# Exploring the interface between a minibinder and a YciI family protein

The target is a YciI family protein from Cryptosporangium, possibly a single domain of it, and the binder is a helical miniprotein of 89 residues.

Target sequence: MIYAYNLLSPRPSFVTDMTDDEKAAMAAHTEYWKGLLADGVAVCFGAVLDPAGPYGLAVVEADDQAHIEQIAANDPAVRSGMTAKFHPMPGGFVRPVPAATR

Starting binder: MSEERRAKAEKLGRQLYEDPEGLLADPNIPEEYKQRIRTLVDLGAKAKKKQEKKAGLSDEEKKENVIDRLAFLAANFFNMDGLVDLLYN

The predicted pose of the binder on its target:
Amino acid sequence: MIYAYNLLSPRPSFVTDMTDDEKAAMAAHTEYWKGLLADGVAVCFGAVLDPAGPYGLAVVEADDQAHIEQIAANDPAVRSGMTAKFHPMPGGFVRPVPAATR
Amino acid sequence: MSEERRAKAEKLGRQLYEDPEGLLADPNIPEEYKQRIRTLVDLGAKAKKKQEKKAGLSDEEKKENVIDRLAFLAANFFNMDGLVDLLYN
């Protein structure tokens, strides 16, 4: 199942005024998602710089609800106290995985 | 993150601060990275305005704080790993 995964910023100015603790959590968060991307679990991820408030976005191929809940619970940003939301994308279109699926 | 990766990110943050036009004019840098560079330059300008409002910091401290912010964003928010490898191998 494909899921939309959003990491909520604690405030609209977060990108420009992170504390040292917040930077450490976000650096760990980025490394965690790079791993999920390399494993093929994340289709893509990144920061969306919405002027109303930045947020994290990932498109995730998780096995089921329990799997996406575990992914969220293990996210270092969530463990530091940030909020993640995720919702199924049951009709999602994902480009084909290159060559390796052959 | 490795020490080498941190050093490369710091080099990029400093170059973004000191000579963004040189990066934007470099024909060897793919256009997709130039769009990320433009966005980082804008965020650096916002960070610089915040540093100007802080009391008790020297001009050099304000500069280094902005450079550190740019290096952090380049390493963690913008997937600049391919660019720093291209520029600082």
């Amino acid at each position: 199942m494909i899921y939309a995964y959003n990491l909520l910023s604690p405030r609209p100015s977060f990108v420009t005024d992170m504390t040292d603790d917040e930077k450490a959590a976000m650096a760990a968060h980025t490394e965690y998602w790079k791993g999920l991307l390399a494993d093929g679990v994340a289709v893509c991820f990144g920061a969306v710089l919405d002027p109303a408030g930045p947020y994290g976005l990932a498109v995730v191929e998780a096995d089921d609800q329990a799997h996406i809940e575990q992914i969220a619970a293990n996210d270092p940003a969530v463990r530091s106290g940030m909020t993640a939301k995720f919702h199924p994308m049951p009709g999602g279109f994902v480009r084909p995985v290159p060559a390796a699926t052959r | 993150m490795s020490e080498e990766r941190r050093a490369k990110a710091e080099k990029l943050g400093r170059q973004l601060y000191e000579d963004p036009e040189g990066l934007l004019a470099d024909p060897n840098i793919p256009e997709e990275y130039k769009q990320r560079i433009r966005t980082l330059v804008d965020l650096g300008a916002k960070a610089k305005k915040k540093q100007e409002k802080k009391a008790g910091l020297s001009d050099e401290e304000k500069k280094e704080n902005v450079i550190d912010r740019l290096a952090f964003l380049a390493a963690n928010f913008f997937n600049m790993d391919g660019l720093v490898d291209l520029l600082y191998n």

The site on the target includes nonpolar V15, M18, M26, A27, A47 and L49, polar T16 and T30, and charged D17, K23 and K34. The binder meets it mainly with helices 3 and 4.

Every structure and change in binding described here comes from prediction, with nothing measured. Each round tests script-chosen edits against the baseline, the best design so far.

## The contact face of helices 3 and 4

Does T39I/F72R damage predicted binding? It does, severely, and the starting design stays. On helix 4, the binder's F72 rests against the target's M18 and K23, while T39 on helix 3 only grazes target L49. The variant has no reliable pose. Putting a positive arginine beside a methionine and a lysine is a likely cause, though this round cannot separate the edits.

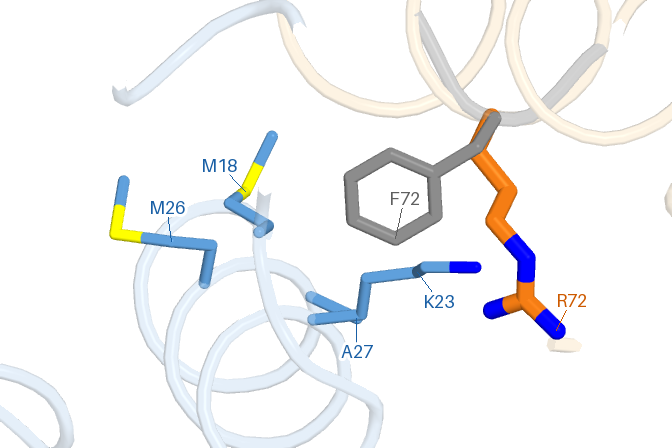
F72R laid onto the baseline pose, with the old side chain gray, the new one orange, and target M18, K23, M26 and A27 blue. In every panel, a dashed line is a polar contact in that particular model; the description keeps to bonds found in a majority of the models.

Is F72V/N76V/F77Y predicted to improve on the baseline? No, it is a large step backward. Alongside F72, helix 4 normally sets N76 against target A27 and F77 against target M18, M26 and A47. Removing one ring and adding a hydroxyl to another may spoil this nonpolar fit, but no trustworthy complex emerges to show how.

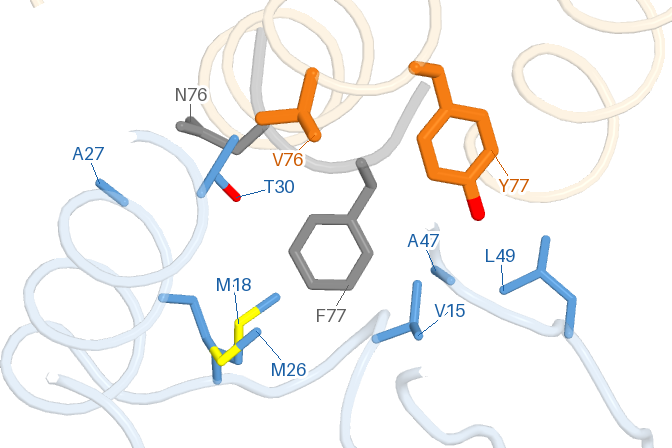
F77Y and N76V laid onto the baseline pose, near target M18, M26, A27, T30 and A47.

Is the binder expected to bind better with L43I/F72I? No, far worse, and its placement becomes uncertain. In the baseline, L43 on helix 3 touches target V15, and F72 covers target M18 and K23. Both replacements are hydrophobic, which suggests that shape matters too: isoleucine branches close to the backbone and offers no flat face.

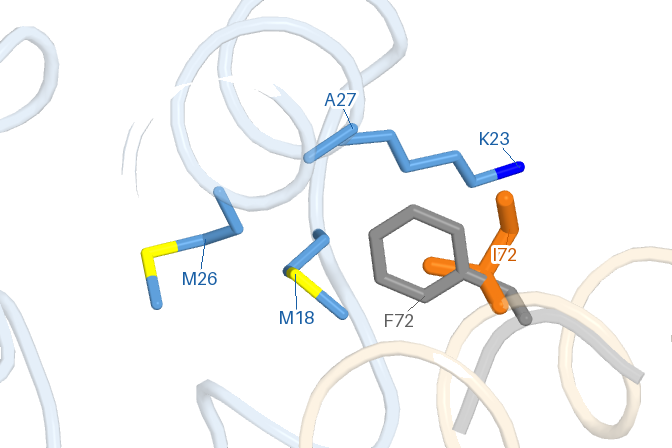
F72I beside target M18, K23, M26 and A27.

Would L43Y/K50E/R69Q make any difference to modelled binding? No, essentially none, so the baseline stands. The binder's Y43 reaches target T16 as well as V15. E50 gives up the lysine's hydrogen bond to target T16 and its salt bridge with D17. Q69 hydrogen-bonds to the target backbone at V15 instead of M18, and replaces a like-charge encounter with target K23 by a hydrogen bond. Gains and losses may be cancelling.

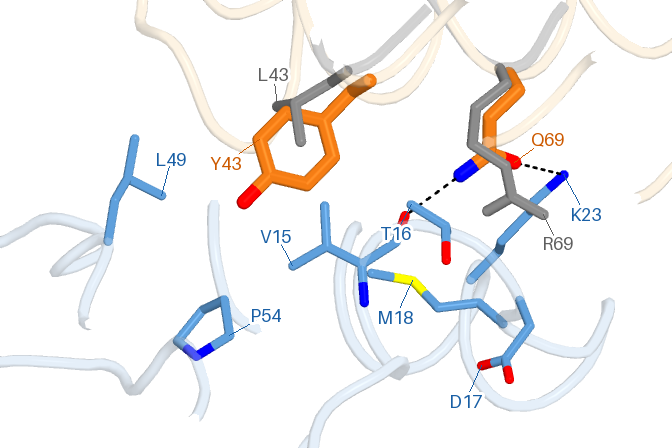
R69Q and L43Y near target V15, T16, D17, M18 and K23.

Does L73A/F77P hurt binding in the prediction? It does, badly, leaving no dependable pose. Alanine shortens the binder side chain that meets target V15, and proline removes the ring lying against target M18, M26 and A47. Proline also lacks the backbone NH that helices use for hydrogen bonding, so it may disturb helix 4 itself.

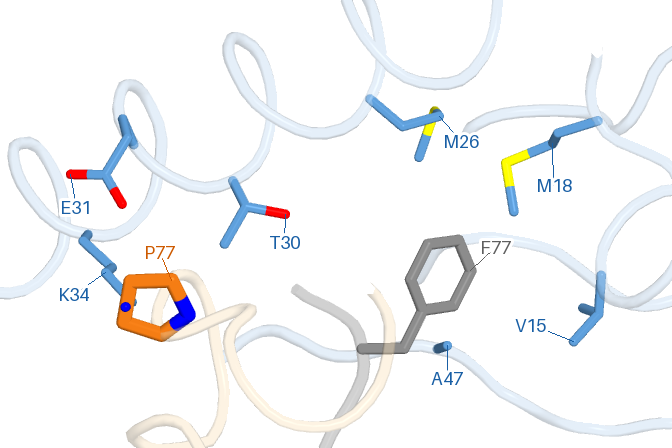
F77P laid onto the baseline pose, near target V15, M18, M26 and A47.

## Around the target's V15, T16 and K23

Is R69I a predicted improvement on the baseline? Yes, and it is carried forward. The arginine on helix 4 hydrogen-bonds to the backbone of target M18, but holds its positive charge near target K23. Isoleucine loses both features and leans on target T16. Elsewhere, binder A47 takes over from K50 in nestling against that threonine, binder F72 reaches target M26, and binder R5 comes near the like charge of target K34. Relief of repulsion at K23, with the new packing, plausibly outweighs the lost bond.

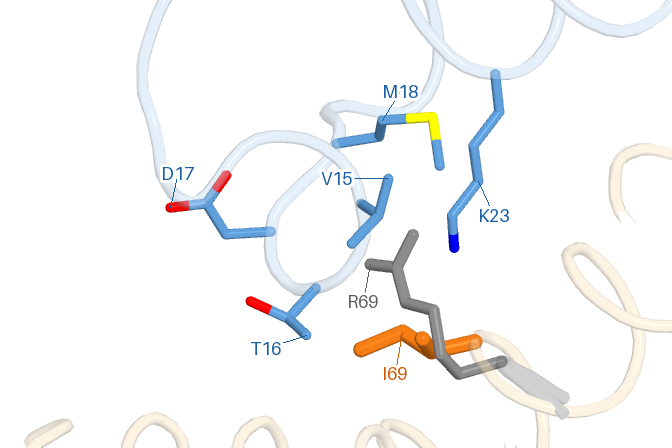
R69I with target V15, T16, D17, M18 and K23.

Does D68R/N76A/F77I give better computed binding? No, much worse, with no convincing placement of the binder. All the edits fall on helix 4: position 68 turns positive near target K23, position 76 shrinks beside target A27, and position 77 loses its ring among target V15, M18, M26 and A47. Any of these could contribute.

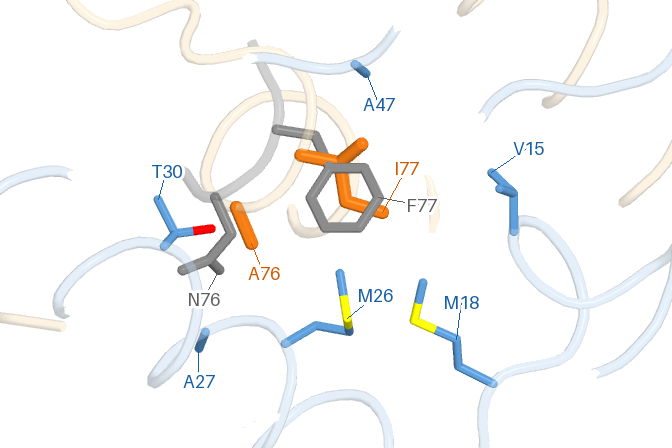
F77I and N76A near target V15, M18, M26, A27, T30 and A47.

Would F72R alone change how the binder is predicted to bind? Yes, it is expected to bind far more weakly, and no reliable pose is found. The baseline's F72 spans target M18, K23, M26 and A27, and this time the loss belongs to a single edit. The likely reason is that a ring suits the methionines and the lysine's hydrocarbon stem, whereas arginine is costly to bury and repels the lysine's tip.

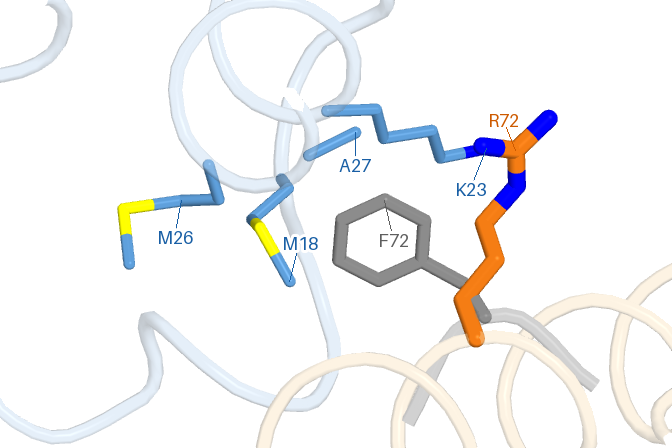
F72R among target M18, K23, M26 and A27.

Does A47S/L73F harm modelled binding? It does, greatly. On helix 3, serine loses the contact that binder A47 makes with target T16. On helix 4, F73 keeps target V15 and adds M18, but binder F72 slips off target A27 and binder F77 off target V15. The bulkier residue may be displacing its neighbours, although the serine could share the blame.

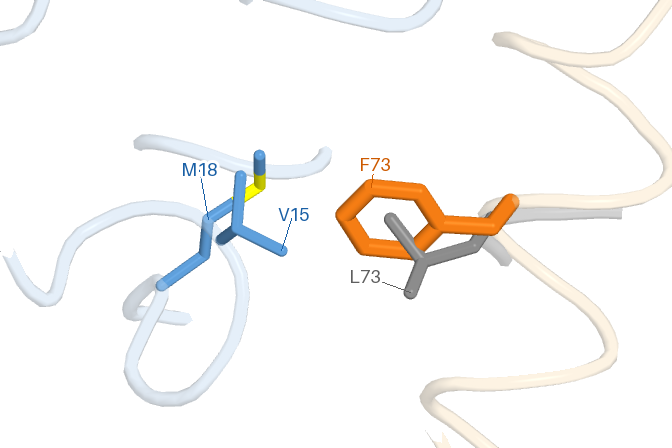
L73F next to target V15 and M18.

Is L43Q expected to outperform the baseline? No, it is a step backward. Glutamine lies against target V15 and T16 just as leucine does, so the contacts alone don't explain the drop. One possibility is that its polar amide gives up water there without gaining a hydrogen bond in return.

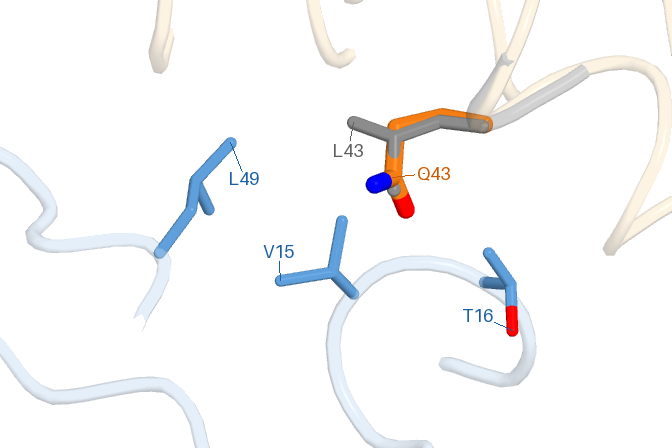
L43Q with target V15, T16 and L49.

Does the binder hold the target better with K46Q/D68I/L73F? No, the prediction is far worse, and the pose is unresolved. In the baseline, binder K46 only brushes target T16, as D68 does target K23, while L73 sits against target V15. Another poor result involving L73F hints at limited room there, but that edit has not been isolated.

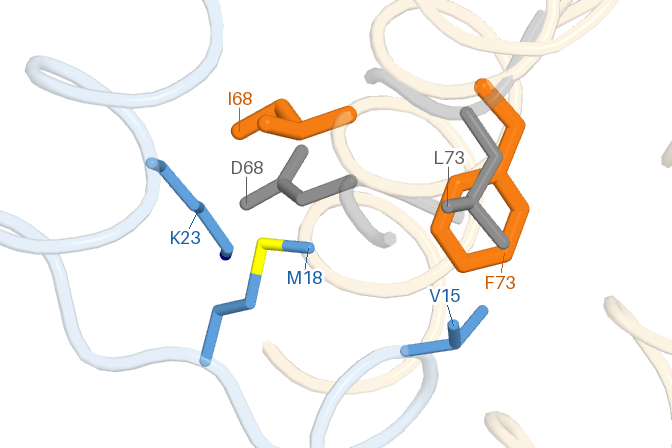
L73F and D68I near target V15, M18 and K23.

Would T39S/L43A alter predicted binding? Yes, it becomes much weaker. Binder position 39 skims target L49 with either side chain, whereas alanine at 43 hardly reaches target V15 and T16, which leucine covers. That lost packing is the likelier explanation, suggesting that position 43 needs some bulk.

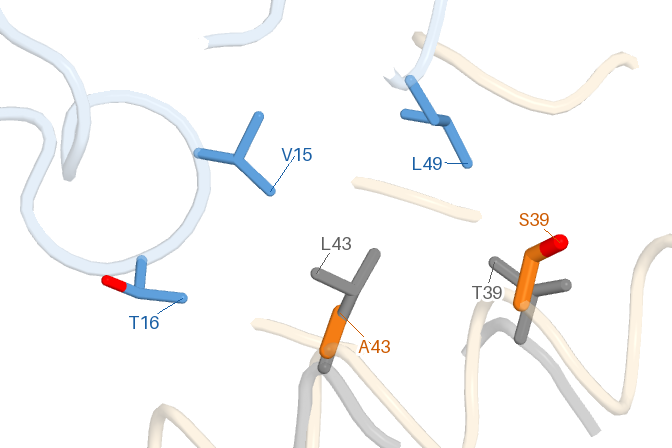
L43A and T39S with target V15, T16 and L49.

## Along the target's helix at M26, A27 and T30

Does A47K/N76Y damage computed binding? It doesn't; binding improves, and both edits join the baseline. The binder's K47 hydrogen-bonds to the backbone of target T16. Y76 keeps the asparagine's contact with target A27 and the backbone hydrogen bond to T30, and now also lies against T30. Either gain might offset the accompanying losses: binder K50's salt bridge with target D17, F72's contact with target M26, and F77's with target V15.

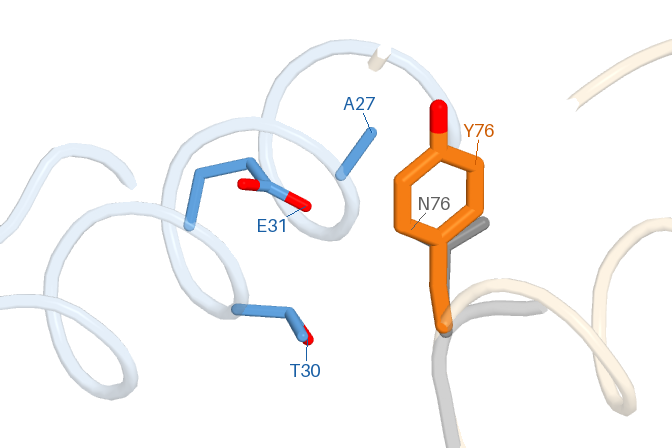
N76Y beside target A27, T30 and E31.

Is Y76N/F77M predicted to be an advance on this baseline? No, it is a major setback. Returning binder position 76 to asparagine removes the packing against target T30, though the backbone hydrogen bond survives. M77 keeps target M18 but loses M26, and binder F72 loses target A27. Broad, rigid rings seem to cover this surface better, but the cost of each edit is unknown.

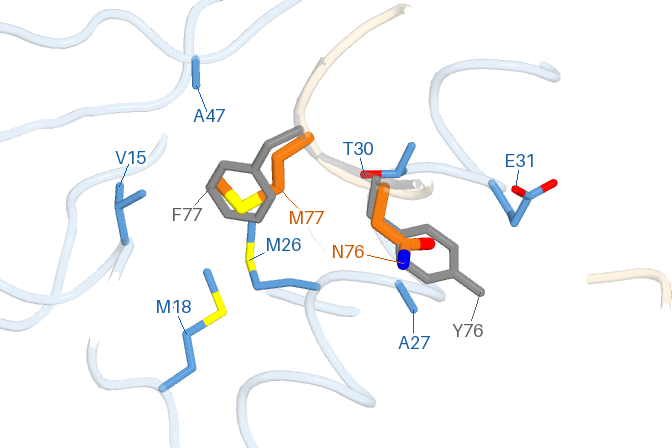
F77M and Y76N near target M18, M26, A27 and T30.

Is binding expected to be better with F72W? No, about the same, so phenylalanine stays. Tryptophan retains target M18, K23 and A27 and also reaches M26. The site apparently has room for a larger aromatic side chain, though the added contact brings no clear benefit.

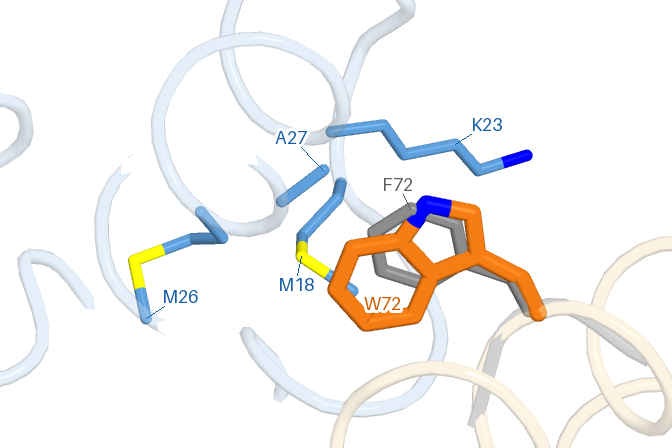
F72W among target M18, K23, M26 and A27.

Would A75K/F77Y leave modelled binding any different? Yes, weaker. Binder position 75 stays at the fringe of target K34, and Y77 keeps target M18 and M26 while adding the target's A47, so lost contacts are not the explanation. A hydroxyl in nonpolar surroundings, or a new positive charge near K34, could be responsible.

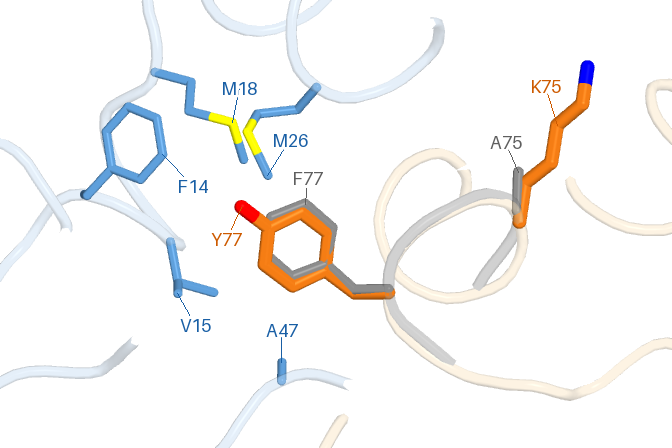
F77Y and A75K with target F14, V15, M18, M26 and A47.

## The methionine patch and its charged neighbours

Does K50R/F77W/D81E impair predicted binding? It does, sharply, and no credible complex results. K50R preserves the binder's charge beside target T16, and D81E preserves the charge on helix 5 that pairs with target K34. Tryptophan may be too large for the space by target M18 and M26, though the longer charged side chains could also fit poorly.

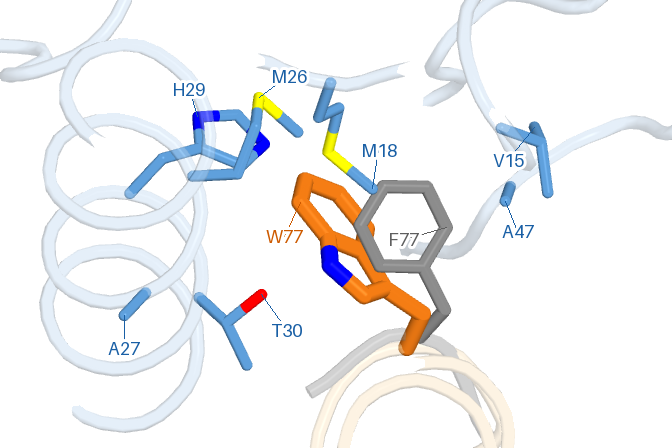
F77W laid onto the baseline pose, near target V15, M18, M26, H29 and A47.

Is L43K/F72H an improvement in the prediction? No, it falls far behind, with no dependable pose. Lysine brings a charge to where binder L43 meets target V15 and T16. Histidine offers a smaller, more polar ring where F72 meets target M18, K23 and A27. Both plausibly erode hydrophobic packing.

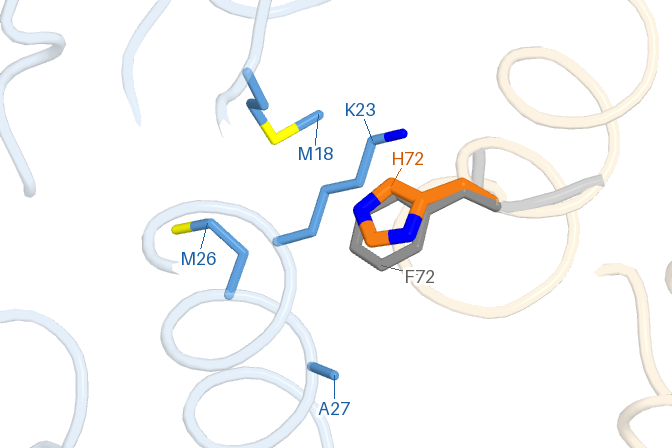
F72H laid onto the baseline pose, beside target M18, K23, M26 and A27.

Is the binder predicted to bind better with K50Q/D68E/I69T? Yes, better, and all three edits are kept. Q50 maintains the hydrogen bond to target T16 without a charge. E68, one carbon longer than an aspartate that has no consistent partner, forms a salt bridge with target K23. T69, like the isoleucine in this baseline, only skirts the target. The salt bridge is the most visible gain, but its share cannot be separated from the other edits.

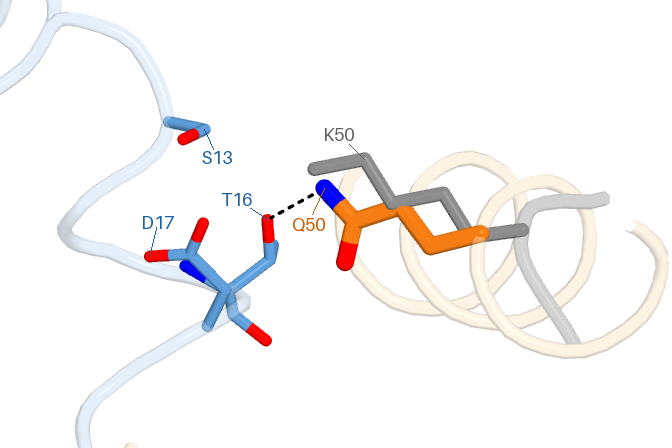
K50Q with target S13, T16 and D17.

## What this target wants from a binder

The best design overall carries A47K/K50Q/D68E/R69T/N76Y relative to the start. It is predicted to bind far better, and its interface is modelled with confidence.

Final binder: MSEERRAKAEKLGRQLYEDPEGLLADPNIPEEYKQRIRTLVDLGAKKKKQQEKKAGLSDEEKKENVIETLAFLAAYFFNMDGLVDLLYN

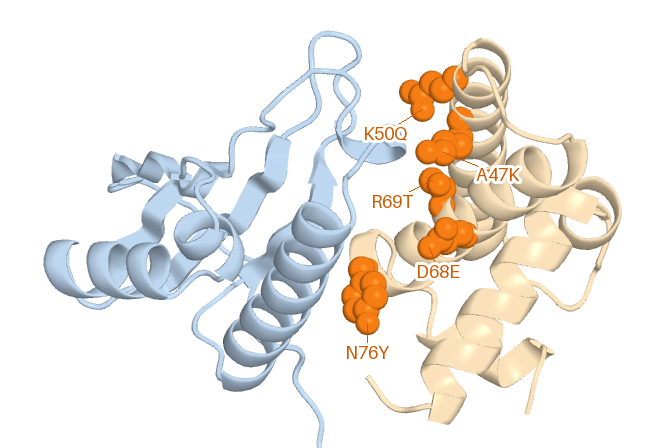
The whole final complex, with the target pale blue, the binder pale orange and the side chains that differ from the start as orange spheres.

The predictions favor a hydrophobic centre on helix 4, with binder F72 over target M18, K23 and A27, and binder F77 against target M18, M26 and A47. Position 72 does best with a large aromatic side chain: tryptophan matches phenylalanine, while arginine alone is very damaging. Every variant that replaces F77 fares worse, although each carries other edits. Beside target V15, leucine is the preferred residue at binder positions 43 and 73, with tyrosine tolerated at 43 in one combination.

Around that centre, the favored designs offer hydrogen bonds to target T16 from binder positions 47 and 50, a tyrosine at 76 across target A27 and T30, and acidic residues at 68 and 81 facing target K23 and K34. These features arrive in groups or are present from the start, so their individual worth is less certain. Position 69 does better as isoleucine than as arginine, and stays uncharged in the best design.

The predictions argue against positive charge near target K23, against small or strongly polar side chains in the hydrophobic centre, and against assuming that a bigger residue helps simply because it touches more of the target.